Q: The target is the probable GTP-binding protein EngB from bacteria.

Target sequence: MKIISAEFIKSAVWPPQYPPATLPEIAFVGRSNVGKSSLINTLVGRKNLAKTSNSPGRTQLINFFTINEKISFVDLPGYGFAKVSQSVKKNWGEMVEAYLKERQSLSLVIFILDIRRNPSKDDLSLRDWLDQYRIPYQYILTKSDKLSNNQLTAQKRAIEKDLHLSSKDRIIIFSAKTQKGKDEIWQALEDHLRLSEKHPVYP

Starting nanobody: EVKLVESGGGLVQPGGSLRLSCAASGSLSSLRIVGWYRQTPGKQRDLVADITSLGETNYGDSVKGRFTISRDNTKNTVYLQMNSLKPEDTAVYYCYGRSAGGVDYWGQGTQVTVSS

Co-folded model of the target and the binder:
Amino acid sequence: MKIISAEFIKSAVWPPQYPPATLPEIAFVGRSNVGKSSLINTLVGRKNLAKTSNSPGRTQLINFFTINEKISFVDLPGYGFAKVSQSVKKNWGEMVEAYLKERQSLSLVIFILDIRRNPSKDDLSLRDWLDQYRIPYQYILTKSDKLSNNQLTAQKRAIEKDLHLSSKDRIIIFSAKTQKGKDEIWQALEDHLRLSEKHPVYP
Amino acid sequence: EVKLVESGGGLVQPGGSLRLSCAASGSLSSLRIVGWYRQTPGKQRDLVADITSLGETNYGDSVKGRFTISRDNTKNTVYLQMNSLKPEDTAVYYCYGRSAGGVDYWGQGTQVTVSS
């Protein structure tokens, strides 16, 4: 994809605050510090469009962006902060579940995992929600530049096993530092958007 | 790529029964969810029924108690038994599967017509 424009639109917490659902929408989600902001910024060729939040207990926000006036990107708040109260965890869950349930323009979730770690219980719970709400997703493994080739191969296989992936399931390896996987991710997004035009489903 | 092929559609009188089948290429157990959606002209596809790899079932409100979904992993096939059919059940029925990788697969659809 050639990027002509990439603009922040607004932040939201609850459905009445969401911008109009006029574009096909790709949401990005993963653990806090998984590299989600770096992935978004690399995909759109910007340095600081999406910003990292590392502060546990702060109000979580959903950030909406428009790409080429044709695609909506959504930056969902990260999960898995250490030492947060149960009320903060519950509020995060309620906010994200409301988005997944209510947002009719949501087409695909980019499900981001750090290749250096096995999937957590929180990661698997998110997968179950996406399955429950029939929202398709694409796994992206970040931080690949942090591993040797042997480590990368071994860890990819371990993650595939934990997620029960077959050889026919696509999982994309990404590095913001080297831009590895950028074009493959764009191809997957474009392929998905083309298929979604043919098979609309009730959310 | 998983390929899903439906069969068993047709014309039936109100109160009648049909059994739909969906054969999957490759192993059915590799799909986290399999099931059926239906679509009438001018509407989006509505959930009819699905079943997880663990055997958990989910049904649309309008078909509960009348339709039963089941799977046979040895035949790589999912079934939809439709009883007490009504004219409003008239639709194209699509087999649906979700892979472990989060990708949705769709069959080409089979017509079910309930008419006297």

A: Every structure and binding effect discussed here is a computational prediction, not a measurement.

Q: What happens with Asp50→Asn, Arg98→Asn and Gly101→Arg in the nanobody?

A: In CDR2, Asp50 forms a salt bridge with target Arg134. In CDR3, Arg98 pairs with target Asp131 and hydrogen-bonds to nearby backbone, while Gly101 grazes target Tyr137 and its surroundings. The mutant is predicted to be very damaging, so the starting design remains the parent. No reliable pose emerges. Losing both salt bridges could explain this, though the mutations cannot be separated.

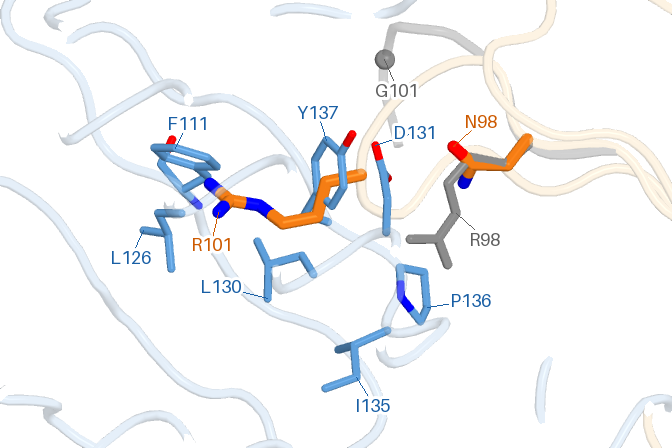
Arg98→Asn and Gly101→Arg on the parent's pose, with old side chains gray, new ones orange and target residues, including Asp131 and Tyr137, blue. The close-ups each come from a single predicted structure, whose polar contacts are dashed; the discussion ignores those that don't recur across predictions.

Q: What about Leu54→His, Asn58→Arg and Val103→Leu?

A: In CDR2, Leu54 has no lasting contact and Asn58 brushes target Arg134; in CDR3, Val103 brushes target Tyr137. This mutant is superior by the score and becomes the parent. Arg58 lies against target Arg134, Leu103 lightly reaches a wider patch, and His54 stays free. Arginines can stack despite their like charges, which may contribute.

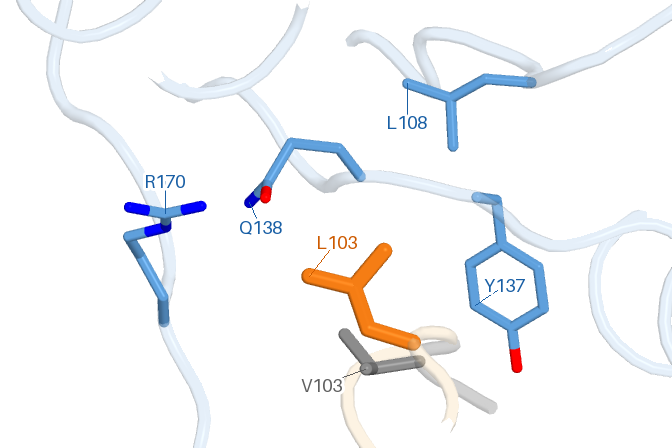
Val103→Leu beside target Leu108, Tyr137, Gln138 and Arg170.

Q: How do Arg32→Tyr and Gly101→Trp fare?

A: Arg32, in CDR1, forms salt bridges with target Asp128 and Asp131, and the Gly101 backbone hydrogen-bonds to target Asp169. The pair is expected to hurt badly and is dropped. The binder cannot be placed with confidence, perhaps because tyrosine leaves those acids without a positive partner.

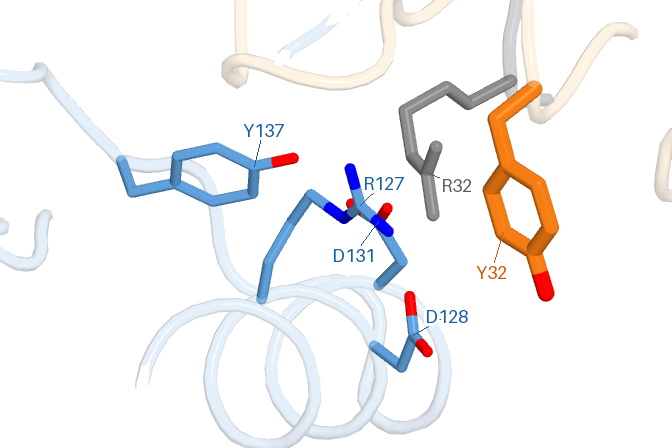
Arg32→Tyr on the parent's pose, near target Arg127, Asp128 and Asp131.

Q: And Arg58→Glu with Leu103→Thr?

A: Arg58 rests on target Arg134, and Leu103 skims the patch around target Tyr137. The mutant is far inferior by the score, so the parent stays. Glutamate might seem a natural partner for arginine, but with no dependable pose, the contacts offer no explanation.

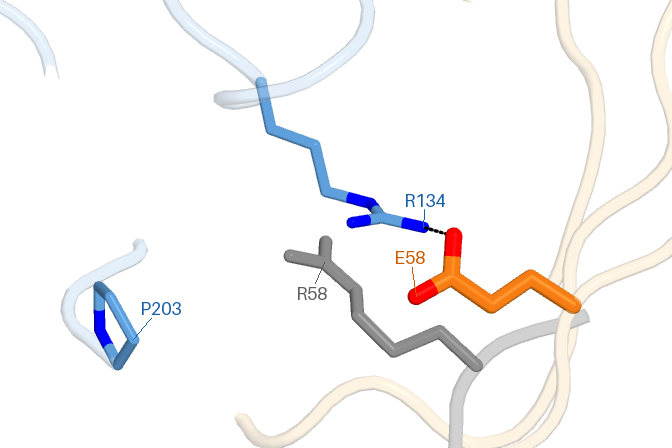
Arg58→Glu with target Arg134 and Pro203.

Q: What do Ser53→Ile and Glu56→Asn do?

A: Neither CDR2 residue touches the target consistently in the parent. The mutant is predicted to be advantageous, and both mutations carry forward. Ile53 remains unengaged, but Asn56 hydrogen-bonds to target Arg134 through both side chain and backbone, making it the likelier contributor.

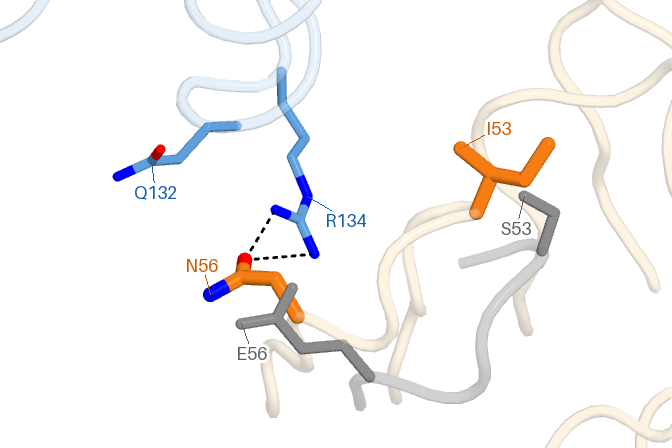
Glu56→Asn and Ser53→Ile with target Gln132 and Arg134.

Q: What comes of Arg32→Tyr, Arg58→Tyr and Arg98→Ile?

A: Arg32 pairs with target Asp128 and Asp131, Arg58 lies against target Arg134, and Arg98 now touches target Pro136. These mutations are predicted to destabilize the complex severely and are discarded. No credible pose remains. Removing so much positive charge near an acidic patch is a plausible cause.

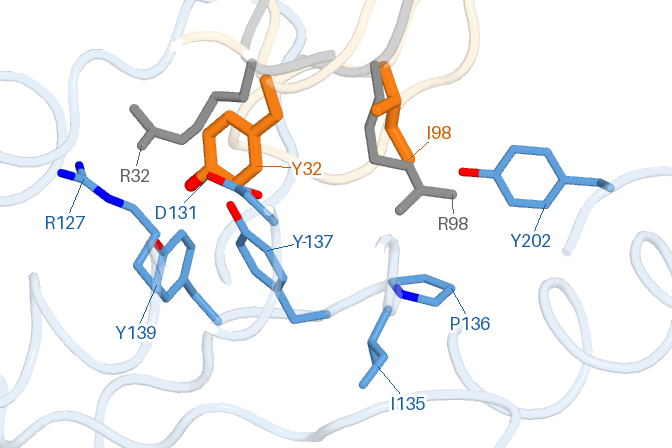
Arg32→Tyr and Arg98→Ile on the parent's pose, near target Asp131 and Pro136.

Q: How about Asp50→Phe, Ser99→Thr and Leu103→Gln?

A: Asp50 pairs with target Arg134, Ser99 in CDR3 hydrogen-bonds to target Asp169, and Leu103 leans on target Lys168 and Asp169. The combination is expected to hurt greatly, leaving the parent unchanged. Its placement is uncertain, but phenylalanine cannot keep the salt bridge, making it a suspect.

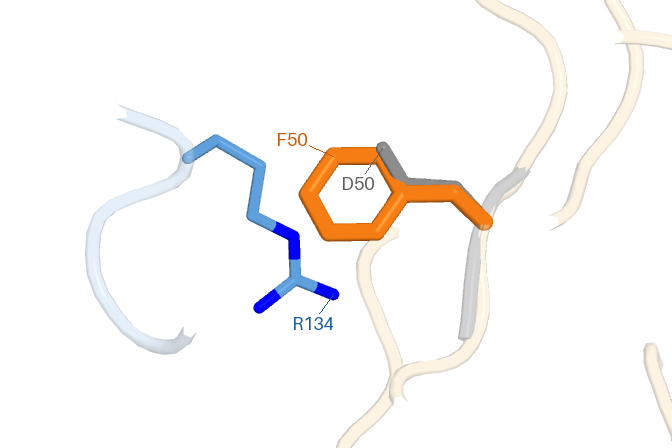
Asp50→Phe on the parent's pose, beside target Arg134.

Q: And Ile53→Phe, Ser99→Thr and Gly101→Tyr?

A: Ile53 is free, Ser99 bonds to target Asp169, and Gly101 makes only glancing contacts around target Tyr137. The mutations are predicted to stabilize the complex, giving a new parent.

The pose shifts. Tyr101 nestles against target Gln138, Ala188 and His192, hydrogen-bonding to the latter two, and the backbones of binder Ala100 and Tyr101 bond to that of target Tyr137. Phe53 meets target His164, while Thr99 loses contact and Arg32 gives up target Asp128. Aromatic packing and backbone pairing probably outweigh those losses, though no single mutation can take the credit.

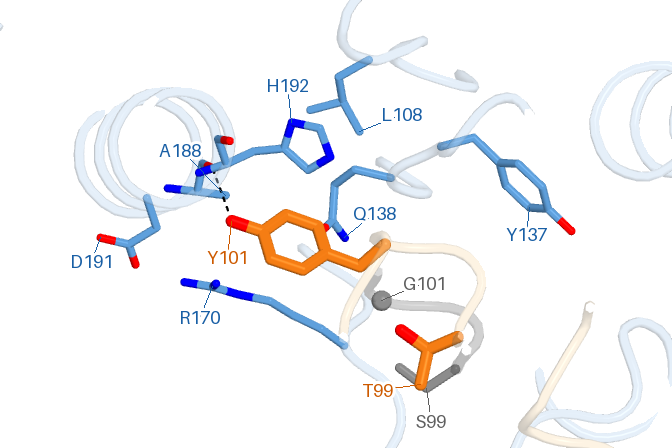
Gly101→Tyr and Ser99→Thr near target Tyr137, Gln138, Ala188 and His192, with the old binder laid onto the new pose.

Q: What follows from Ile33→Asp, Asn56→Tyr and Arg98→Gln?

A: Ile33, in CDR1, sits against target Arg134; Asn56 bonds to that arginine and touches target Gln132; Arg98 currently lacks a regular partner. The mutant is predicted to be highly damaging and is set aside. It has no trustworthy pose, possibly because the fit around target Arg134 is disturbed.

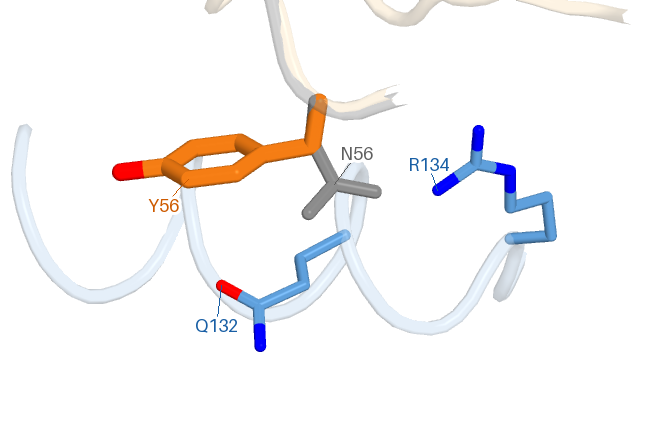
Asn56→Tyr on the parent's pose, near target Gln132 and Arg134.

Q: What about Thr99→Ser with Gly102→Ser?

A: In CDR3, Thr99 has no persistent contact, and Gly102 grazes target Pro136 and Leu195. The mutant is far inferior by the score, and the parent stands. Ser99 stays unengaged, Ser102 presses on target Pro136, and the Tyr101 backbone loses its bond to target His192, although the framework gains contact with target Tyr202. This loop arrangement may need glycine's flexibility.

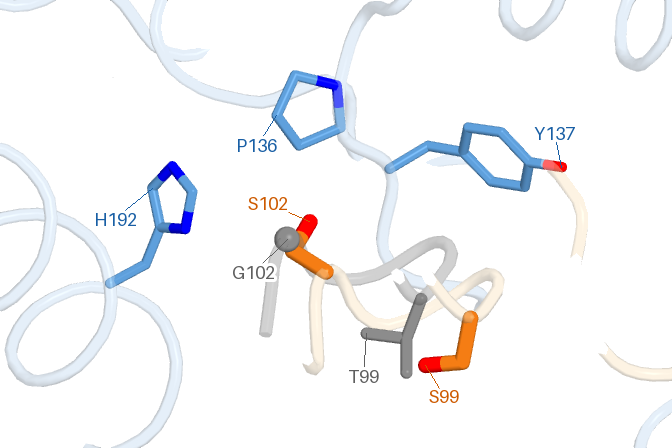
Gly102→Ser and Thr99→Ser with target Pro136, Tyr137 and His192.

Q: And Thr99→Ser and Gly102→Ser together with Tyr101→Gly?

A: Tyr101 engages target Tyr137, Gln138, Ala188 and His192. This mutant is predicted to be tolerated, about level with the parent, which is kept. The pose shifts: Ser99 bonds to target Asp169, and Ser102 to the backbone of target Tyr137. Only position 101 differs from the previous mutant, so the serines' cost appears to depend on it. Glycine there may let the loop settle differently.

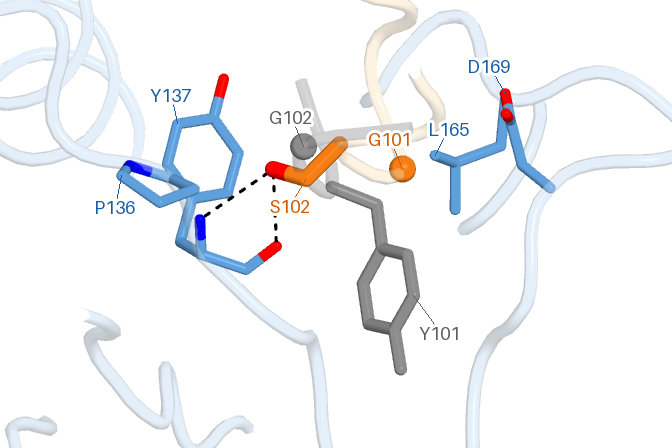
Tyr101→Gly and Gly102→Ser near target Pro136, Tyr137 and Asp169, with the old binder laid onto the new pose.

Q: How do Asn56→Ile and Ala100→Phe fare?

A: Asn56 hydrogen-bonds to target Arg134, and Ala100 lies against target Tyr137, pairing with its backbone. The mutations are predicted to destabilize the complex greatly and are not kept. The pose is unresolved. Isoleucine cannot make side-chain hydrogen bonds, and phenylalanine may crowd the backbone pairing; either could be responsible.

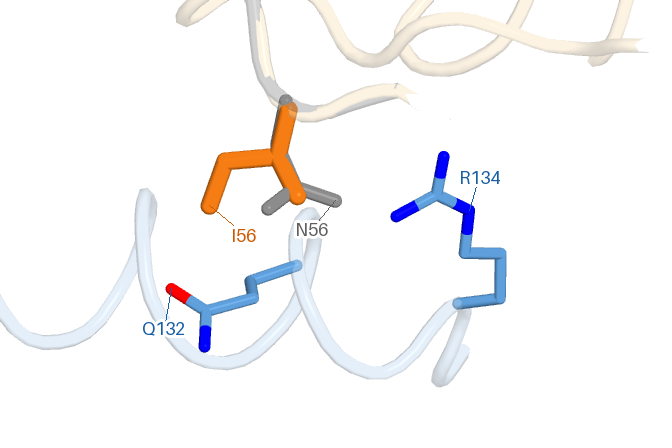
Asn56→Ile on the parent's pose, beside target Gln132 and Arg134.

Q: What do Arg32→Ser, Thr57→Ile and Gly102→Met do?

A: Arg32 pairs with target Asp131 and bonds to target Tyr137. Thr57, in CDR2, brushes target Arg134, and Gly102 skims target Pro136 and Leu195. The mutant is predicted to be very damaging, so the parent remains. No convincing pose appears, which could reflect the lost salt bridge or a crowded CDR3.

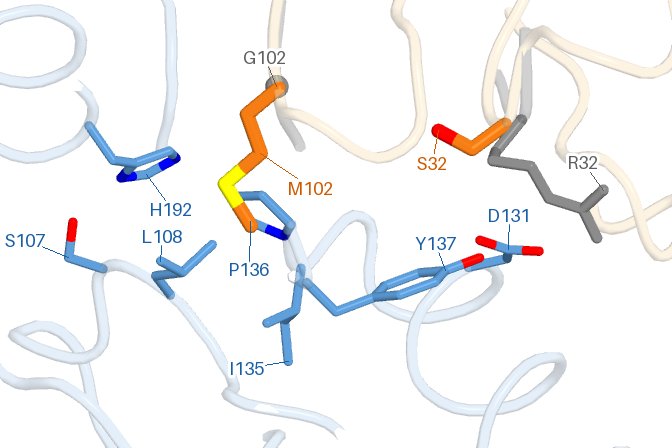
Arg32→Ser and Gly102→Met on the parent's pose, near target Asp131, Pro136 and Tyr137.

Q: And Thr52→Ile, His54→Leu and Tyr101→Gly?

A: Thr52, in CDR2, touches target Asp131, His54 now hydrogen-bonds to target Arg127 and Asp128, and Tyr101 spans target Tyr137 and His192. The set is expected to hurt badly and is dropped. It yields no reliable placement. Since Gly101 is tolerated in another combination, putting hydrophobic residues against the target's charged helix may be the larger problem.

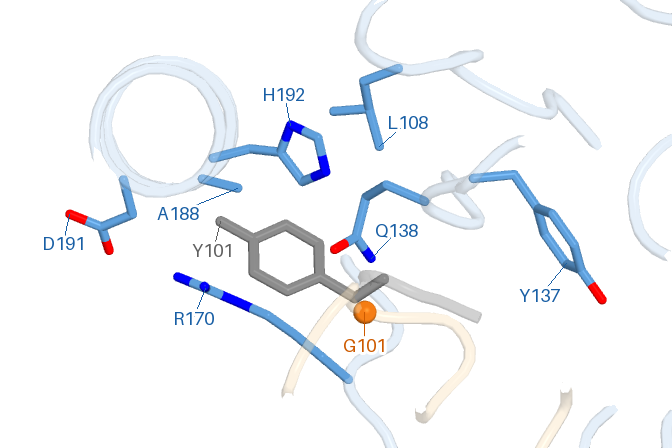
Tyr101→Gly on the parent's pose, near target Tyr137, Gln138, Ala188 and His192.

Q: What happens with Leu103→Ile and Asp104→Ile?

A: In CDR3, Leu103 just reaches target Leu195, and Asp104 has no lasting partner. The pair is expected to help and carries forward. Ile103 keeps that light touch, while Ile104 settles against target Tyr202. Arg98 gains a bond to the backbone of target Pro203, and Tyr101 reaches target Leu108. Trading an idle charge for hydrophobic contact is a likely reason.

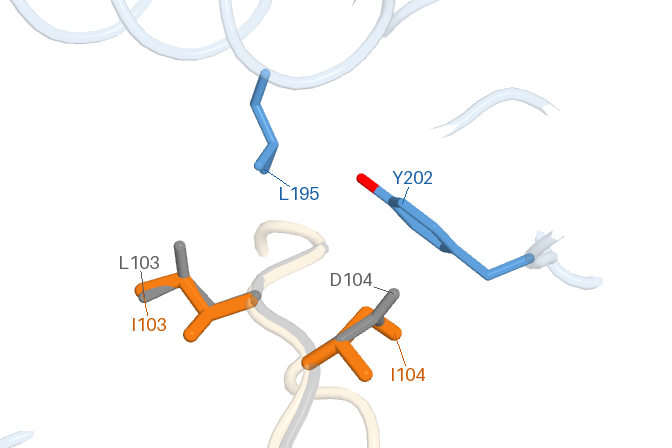
Asp104→Ile and Leu103→Ile with target Leu195 and Tyr202.

Q: Which design is best overall?

A: That last mutant, far superior to the start by the score, with a confidently predicted interface. It carries Ser53→Phe, Leu54→His, Glu56→Asn, Asn58→Arg, Ser99→Thr, Gly101→Tyr, Val103→Ile and Asp104→Ile.

Final sequence: EVKLVESGGGLVQPGGSLRLSCAASGSLSSLRIVGWYRQTPGKQRDLVADITFHGNTRYGDSVKGRFTISRDNTKNTVYLQMNSLKPEDTAVYYCYGRTAYGIIYWGQGTQVTVSS

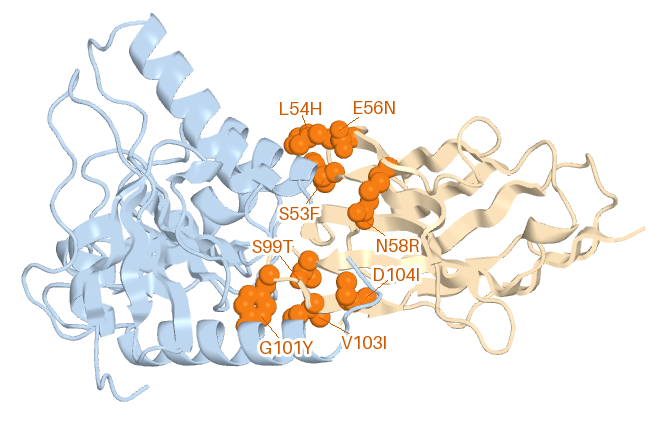
The whole final complex, with the target pale blue, the binder pale orange and side chains that differ from the start as orange spheres.

Q: What does this target want from a binder?

A: The predictions favor surrounding target Arg134 with an acid at binder position 50, a hydrogen-bonding Asn56, and packing from Ile33, Arg58 and Arg98. Along the target helix bearing Asp128 and Asp131, they favor positive Arg32 and polar Thr52 and His54. Aromatics suit binder positions 53 and 101, with small Ala100 and flexible Gly102 flanking the tyrosine as CDR3 pairs with target Tyr137. Hydrophobic Ile104 and framework Trp106 suit target Tyr202.

They disfavor combinations that strip the charges at binder positions 32, 50, 58 or 98, make the polar CDR2 contacts hydrophobic, or enlarge the neighbors of Tyr101. Because the mutations come in groups, these preferences for individual positions remain inferences.